Mutating a nanobody against a MaoC-like dehydratase

The target was a MaoC-like dehydratase from Pseudomonadota.

Target sequence: MIFYEDLEIGMTRSFGGYEVTREEVIEFASKYDPQPFHLSDEAAAQTHFGKVSASGWHTCSMTMRMMVENMMNEKSAGLGSPGVDQLRWKKPVYPGDTLRCETKIIEKRRSASRPEMGIFKSRIRTFNQNDEIVLEMVSNALIRTREPGGTD

Starting nanobody, numbered sequentially along the chain: QVQLVESGGGLVQAGDSLRLSCAASGRTFSSYAMGWFRQALGKEREFVAVIKLFDGKTYYTDSVKGRFTISRDNAKNTVYLQMNSLKPEDTAVYYCAREVWQVRKNGPWRVKGTYWGQGTQVTVSS

Every structure and every effect on binding described here was computed by a predictive model, and none was measured.

1. The Q102S mutant scored far below the parent, which at this point was the starting nanobody. Q102, in the binder's CDR3, had made a main-chain to main-chain hydrogen bond with target G16, and with serine there the model could no longer place the binder reliably. Serine has the same backbone groups, so that bond does not explain the loss. A longer side chain may help the loop hold its shape.

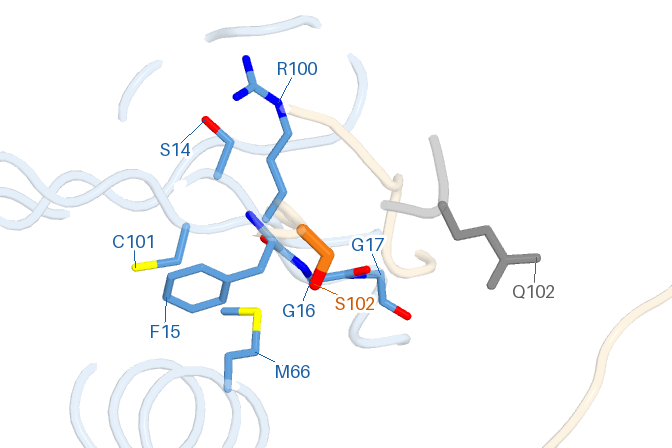
Q102S overlaid on the parent's pose near target F15, G16 and G17, with the old side chain gray, the new one orange and target residues blue. Only one of the repeated predictions is pictured each time, with dashes for its possible hydrogen bonds; the text follows the consensus of the predictions, so the two can differ.

2. Swapping in lysine with Y32K was predicted to be very harmful. The CDR1 tyrosine had rested against target F15, G16, E69 and N70, hydrogen bonding to E69 and, through its backbone, to N70. Lysine might look like a natural partner for E69, but no dependable binding mode emerged. A thin, flexible chain probably could not replace a broad ring that spanned the target's strand and helix.

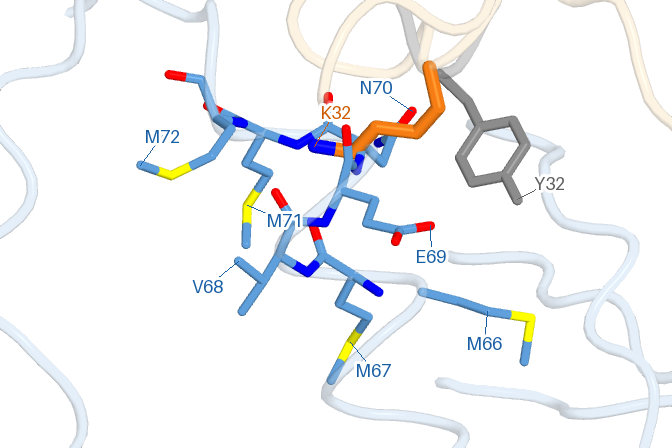
Y32K overlaid on the parent's pose, with target M66, E69 and N70.

3. With F54L, the modelled interaction got much weaker. The binder's F54, in CDR2, had lain against E69 and M72 on the target helix, whereas the leucine mutant had no well-defined position on the target. Leucine is also hydrophobic, so the result suggested that the reach and flat face of the ring mattered, as might be expected beside a methionine.

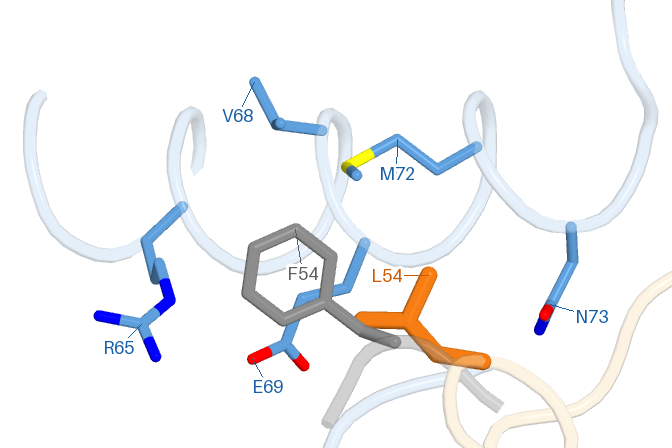
F54L beside target R65, E69 and M72.

4. Y32N also landed far below the parent, and its docking was uncertain. Asparagine can donate and accept hydrogen bonds, but it is much shorter than the CDR1 tyrosine. It was unlikely to cover target F15 and G16 while also reaching E69, so polarity alone seemed a poor substitute for the ring.

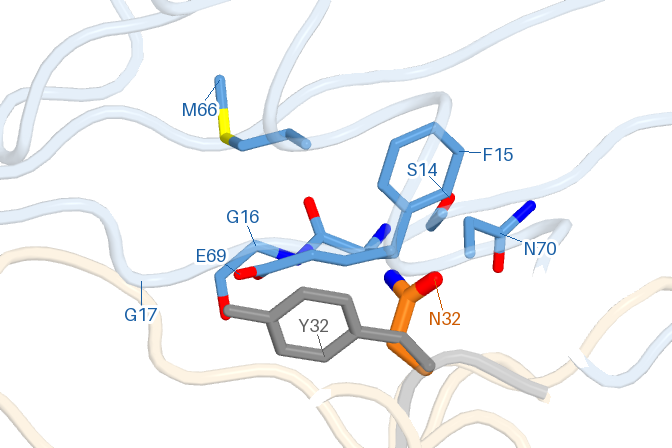
Y32N overlaid on the parent's pose among target F15, G16, E69 and N70.

5. For L53E in CDR2, the prediction was strongly harmful. The leucine's only steady contact had been a hydrogen bond from its backbone to target N73, and the mutant did not settle into a convincing complex. Glutamate could in principle keep that bond. One possible problem was the extra negative charge on a loop whose D55 already sat close to the target's E69.

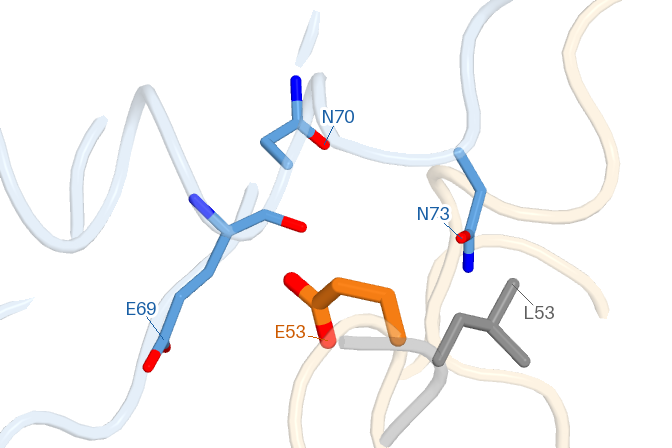
L53E overlaid on the parent's pose, with target E69, N70 and N73.

6. The K52M swap made the modelled interaction far weaker. The binder's K52, in CDR2, had formed a salt bridge with target E69, and without it the placement became unreliable. Methionine is roughly lysine's shape minus the charge, which pointed to the charge as the useful part. The lysine may also have offset the repulsion between binder D55 and E69.

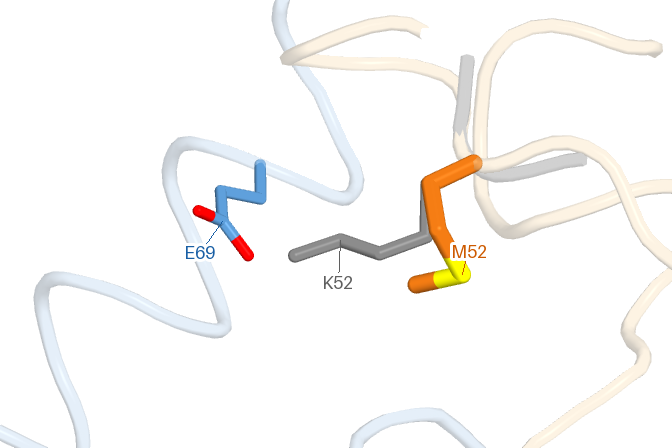
K52M overlaid on the parent's pose next to target E69.

7. The P108E mutant scored above the parent. Neither proline nor glutamate at this CDR3 position touched the target consistently, and the differences appeared elsewhere. Binder V103 came to rest against target T98 and R100, and binder Y32 reached M66, while binder K105 lost its contact and salt bridge with E19. Proline restricts the backbone, so replacing it may have let the loop settle differently, though a role for the new charge could not be excluded. P108E was carried forward, and this mutant became the parent.

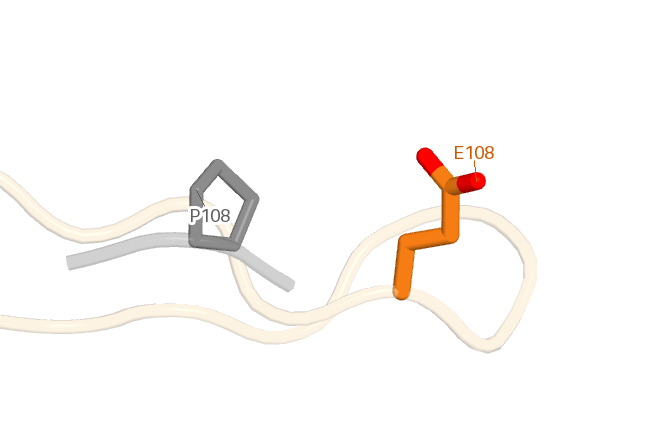
P108E with the old binder overlaid on the new pose, and no target residue close enough to be drawn.

8. On the new parent, Y32E was predicted to do serious harm. The tyrosine now touched target M66 as well as F15, G16, E69 and N70, and glutamate left the model unsure where the binder belonged. The swap removed the ring and put an acid near E69. Since positive and neutral replacements had fared badly too, the missing ring was the likelier common cause.

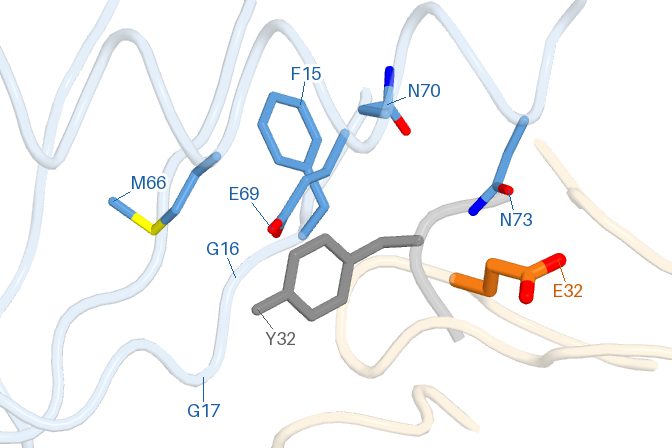
Y32E among target F15, G16, M66, E69 and N70.

9. S31K, in CDR1, scored far below the parent. The serine had only grazed target R13, E69 and N70, yet the lysine mutant yielded no trustworthy complex. Those faint contacts did not account for so large an effect. Lysine may have been too long for a spot between two closely engaged binder residues, S30 and Y32, or its charge may have been unwelcome near R13.

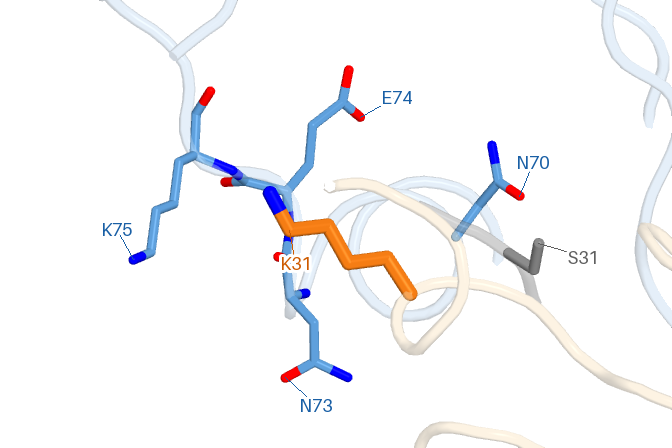
S31K overlaid on the parent's pose, with target N70, N73, E74 and K75.

10. The modelled interaction weakened sharply with S30R. In the parent, this CDR1 serine was tucked against target M71, N73 and E74, with its hydroxyl bonded to the backbone of N70 and its own backbone bonded to R13. Arginine offered a possible partner for E74, but the mutant found no clear seat on the target. The space at the end of the target helix probably had room for only a very small side chain.

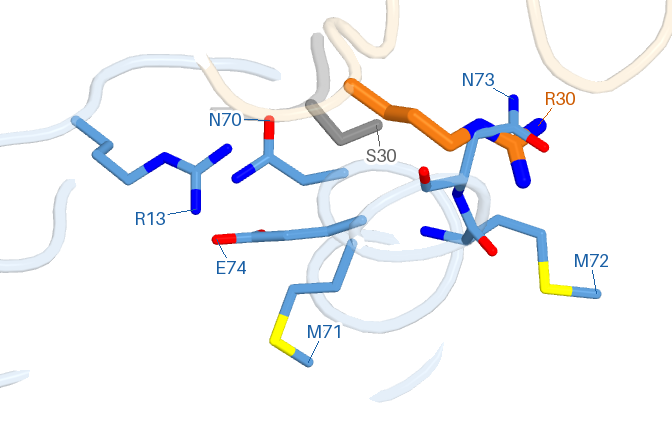
S30R overlaid on the parent's pose near target R13, N70, N73 and E74.

11. R104T came out as highly harmful in the prediction. The CDR3 arginine had hydrogen bonded to target T98 through its backbone, and with threonine the binder's position was poorly determined. No steady side-chain contact with the target was at stake, so the cause was unclear. Threonine branches close to the main chain and may have disturbed the loop shape behind that bond.

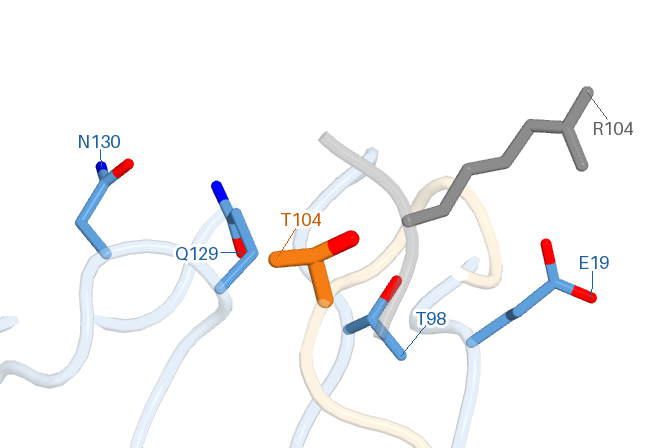
R104T overlaid on the parent's pose, with target E19, T98 and Q129.

12. The F29L swap was predicted to be harmless, scoring about level with the parent. The CDR1 phenylalanine had leaned on target I2, M11, R13 and E74, while the smaller leucine only brushed I2, R13 and E74. Giving up that packing cost little, which suggested that this ring contributed less than those at binder positions 32 and 54. With no clear gain, the parent kept F29.

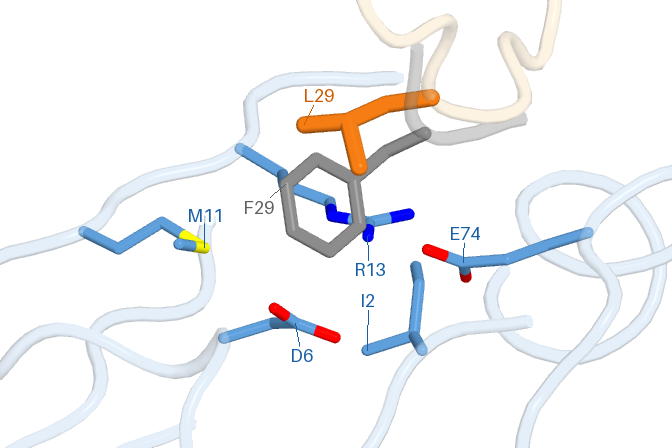
F29L beside target I2, M11, R13 and E74.

13. E99D left the modelled interaction essentially unchanged. The CDR3 glutamate had lain along target R13 and S14 and hydrogen bonded to the S14 backbone, whereas the shorter aspartate formed a salt bridge with R13. Binder Y115 also gained a hydrogen bond to the backbone of target T12, but binder F29 lost touch with R13, and binder R98 ended up near that same positive charge. The gains and losses seemed to cancel, and the swap was not kept.

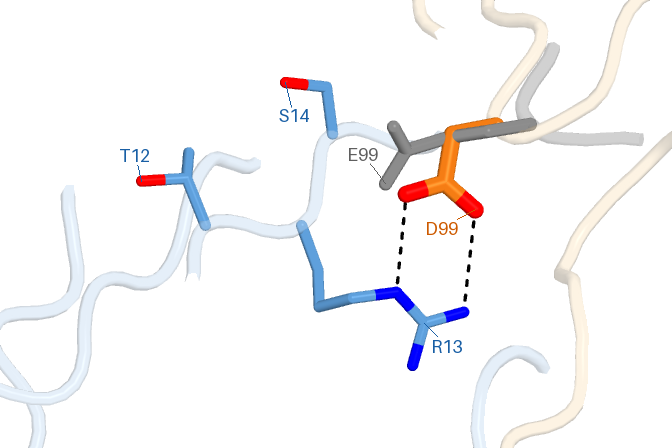
E99D next to target T12, R13 and S14.

14. Y32N, tried again with P108E in place, once more scored far below the parent. No stable arrangement replaced the tyrosine's packing on target F15, G16, M66, E69 and N70 or its hydrogen bonds to the helix. Whatever the CDR3 swap had added, the design apparently still depended on this CDR1 ring.

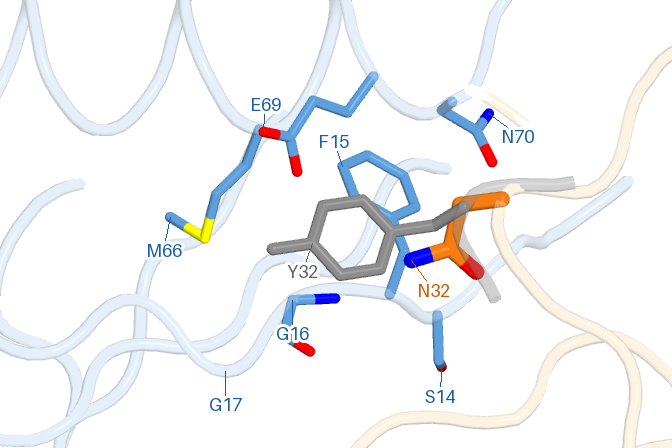
Y32N among target F15, G16, M66, E69 and N70.

15. F54Y made no real difference to the predicted interaction. Tyrosine sat against target E69 and M72 just as the CDR2 phenylalanine had, and its hydroxyl found no steady hydrogen-bond partner on the target. Together with the large loss for leucine, this suggested that an aromatic ring was what counted here. The parent stayed as it was.

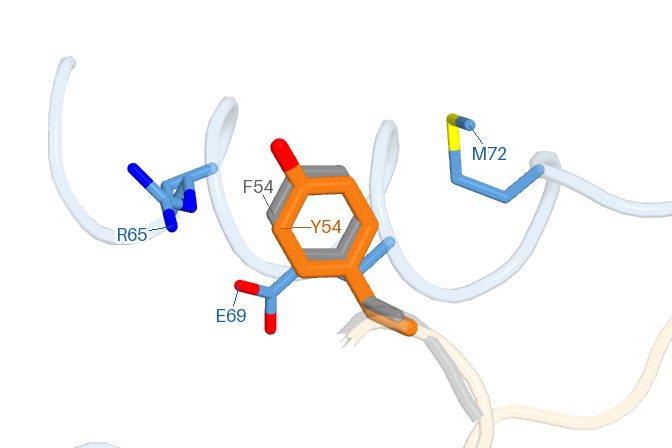
F54Y beside target R65, E69 and M72.

16. With S30T, the modelled interaction got far weaker. Threonine kept the backbone bond to target R13 and the contact with E74, but lost serine's bond to the N70 backbone and its contacts with M71 and N73. Nearby, binder Y32 lost its contact with M66 and its backbone bond to N70, and binder F29 came away from R13. A new salt bridge from binder E99 to R13 and a hydrogen bond from the Q102 side chain to the G16 backbone did not make up for this. A single extra methyl group seemed enough to unseat CDR1, in keeping with the tight space inferred from arginine.

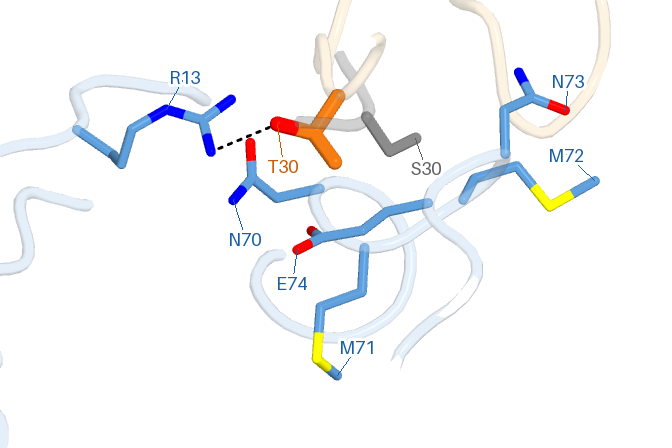
S30T near target R13, N70, M71, N73 and E74.

17. The Q102M swap was predicted to be helpful. Methionine kept the main-chain hydrogen bond between CDR3 and target G16 and made no new steady contact, so the contacts left the gain unexplained. Glutamine and methionine are similar in length, and serine had scored far lower. That suggested a long side chain suited this position and the amide was dispensable. Q102M was kept alongside P108E.

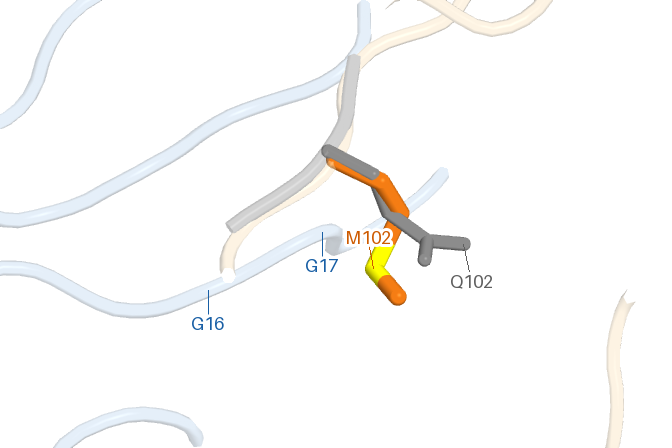
Q102M next to target G16 and G17.

The best design overall carried P108E and Q102M. It scored far above the starting nanobody, and its interface was predicted with confidence.

Final sequence: QVQLVESGGGLVQAGDSLRLSCAASGRTFSSYAMGWFRQALGKEREFVAVIKLFDGKTYYTDSVKGRFTISRDNAKNTVYLQMNSLKPEDTAVYYCAREVWMVRKNGEWRVKGTYWGQGTQVTVSS

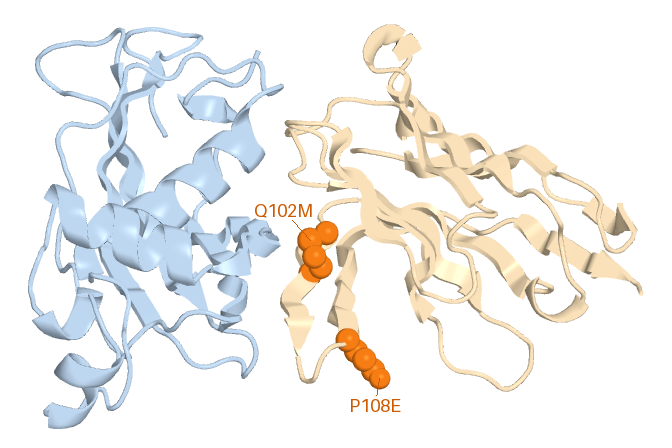
The whole final complex, with the target pale blue, the binder pale orange and the side chains that differ from the start as orange spheres.

Against this target, the predictions favored a binder that gripped the helix around E69 and N70 together with the stretch from R13 to G16. On the binder, that meant tyrosine at 32 to span both, a positive charge at 52 to pair with E69, and either phenylalanine or tyrosine at 54 against M72. Serine was preferred at 30 and 31, even though S30 touched only target E74 in the final model. Position 29 accepted leucine as well as phenylalanine.

In CDR3, the predictions allowed either acid at 99 beside target R13, and favored methionine at 102 and glutamate over proline at 108. Backbone bonds from binder 102 to G16 and from 104 to T98 held this loop in the final model. Binder W101 and V103 supplied packing around target F15 and R100, although neither was itself swapped.

The changes to avoid, by these predictions, were removing the ring at 32 or 54, neutralizing K52, enlarging S30 or S31, and putting glutamate at 53, serine at 102 or threonine at 104. Those last three positions met the target through their backbones, yet their side chains were far from freely interchangeable.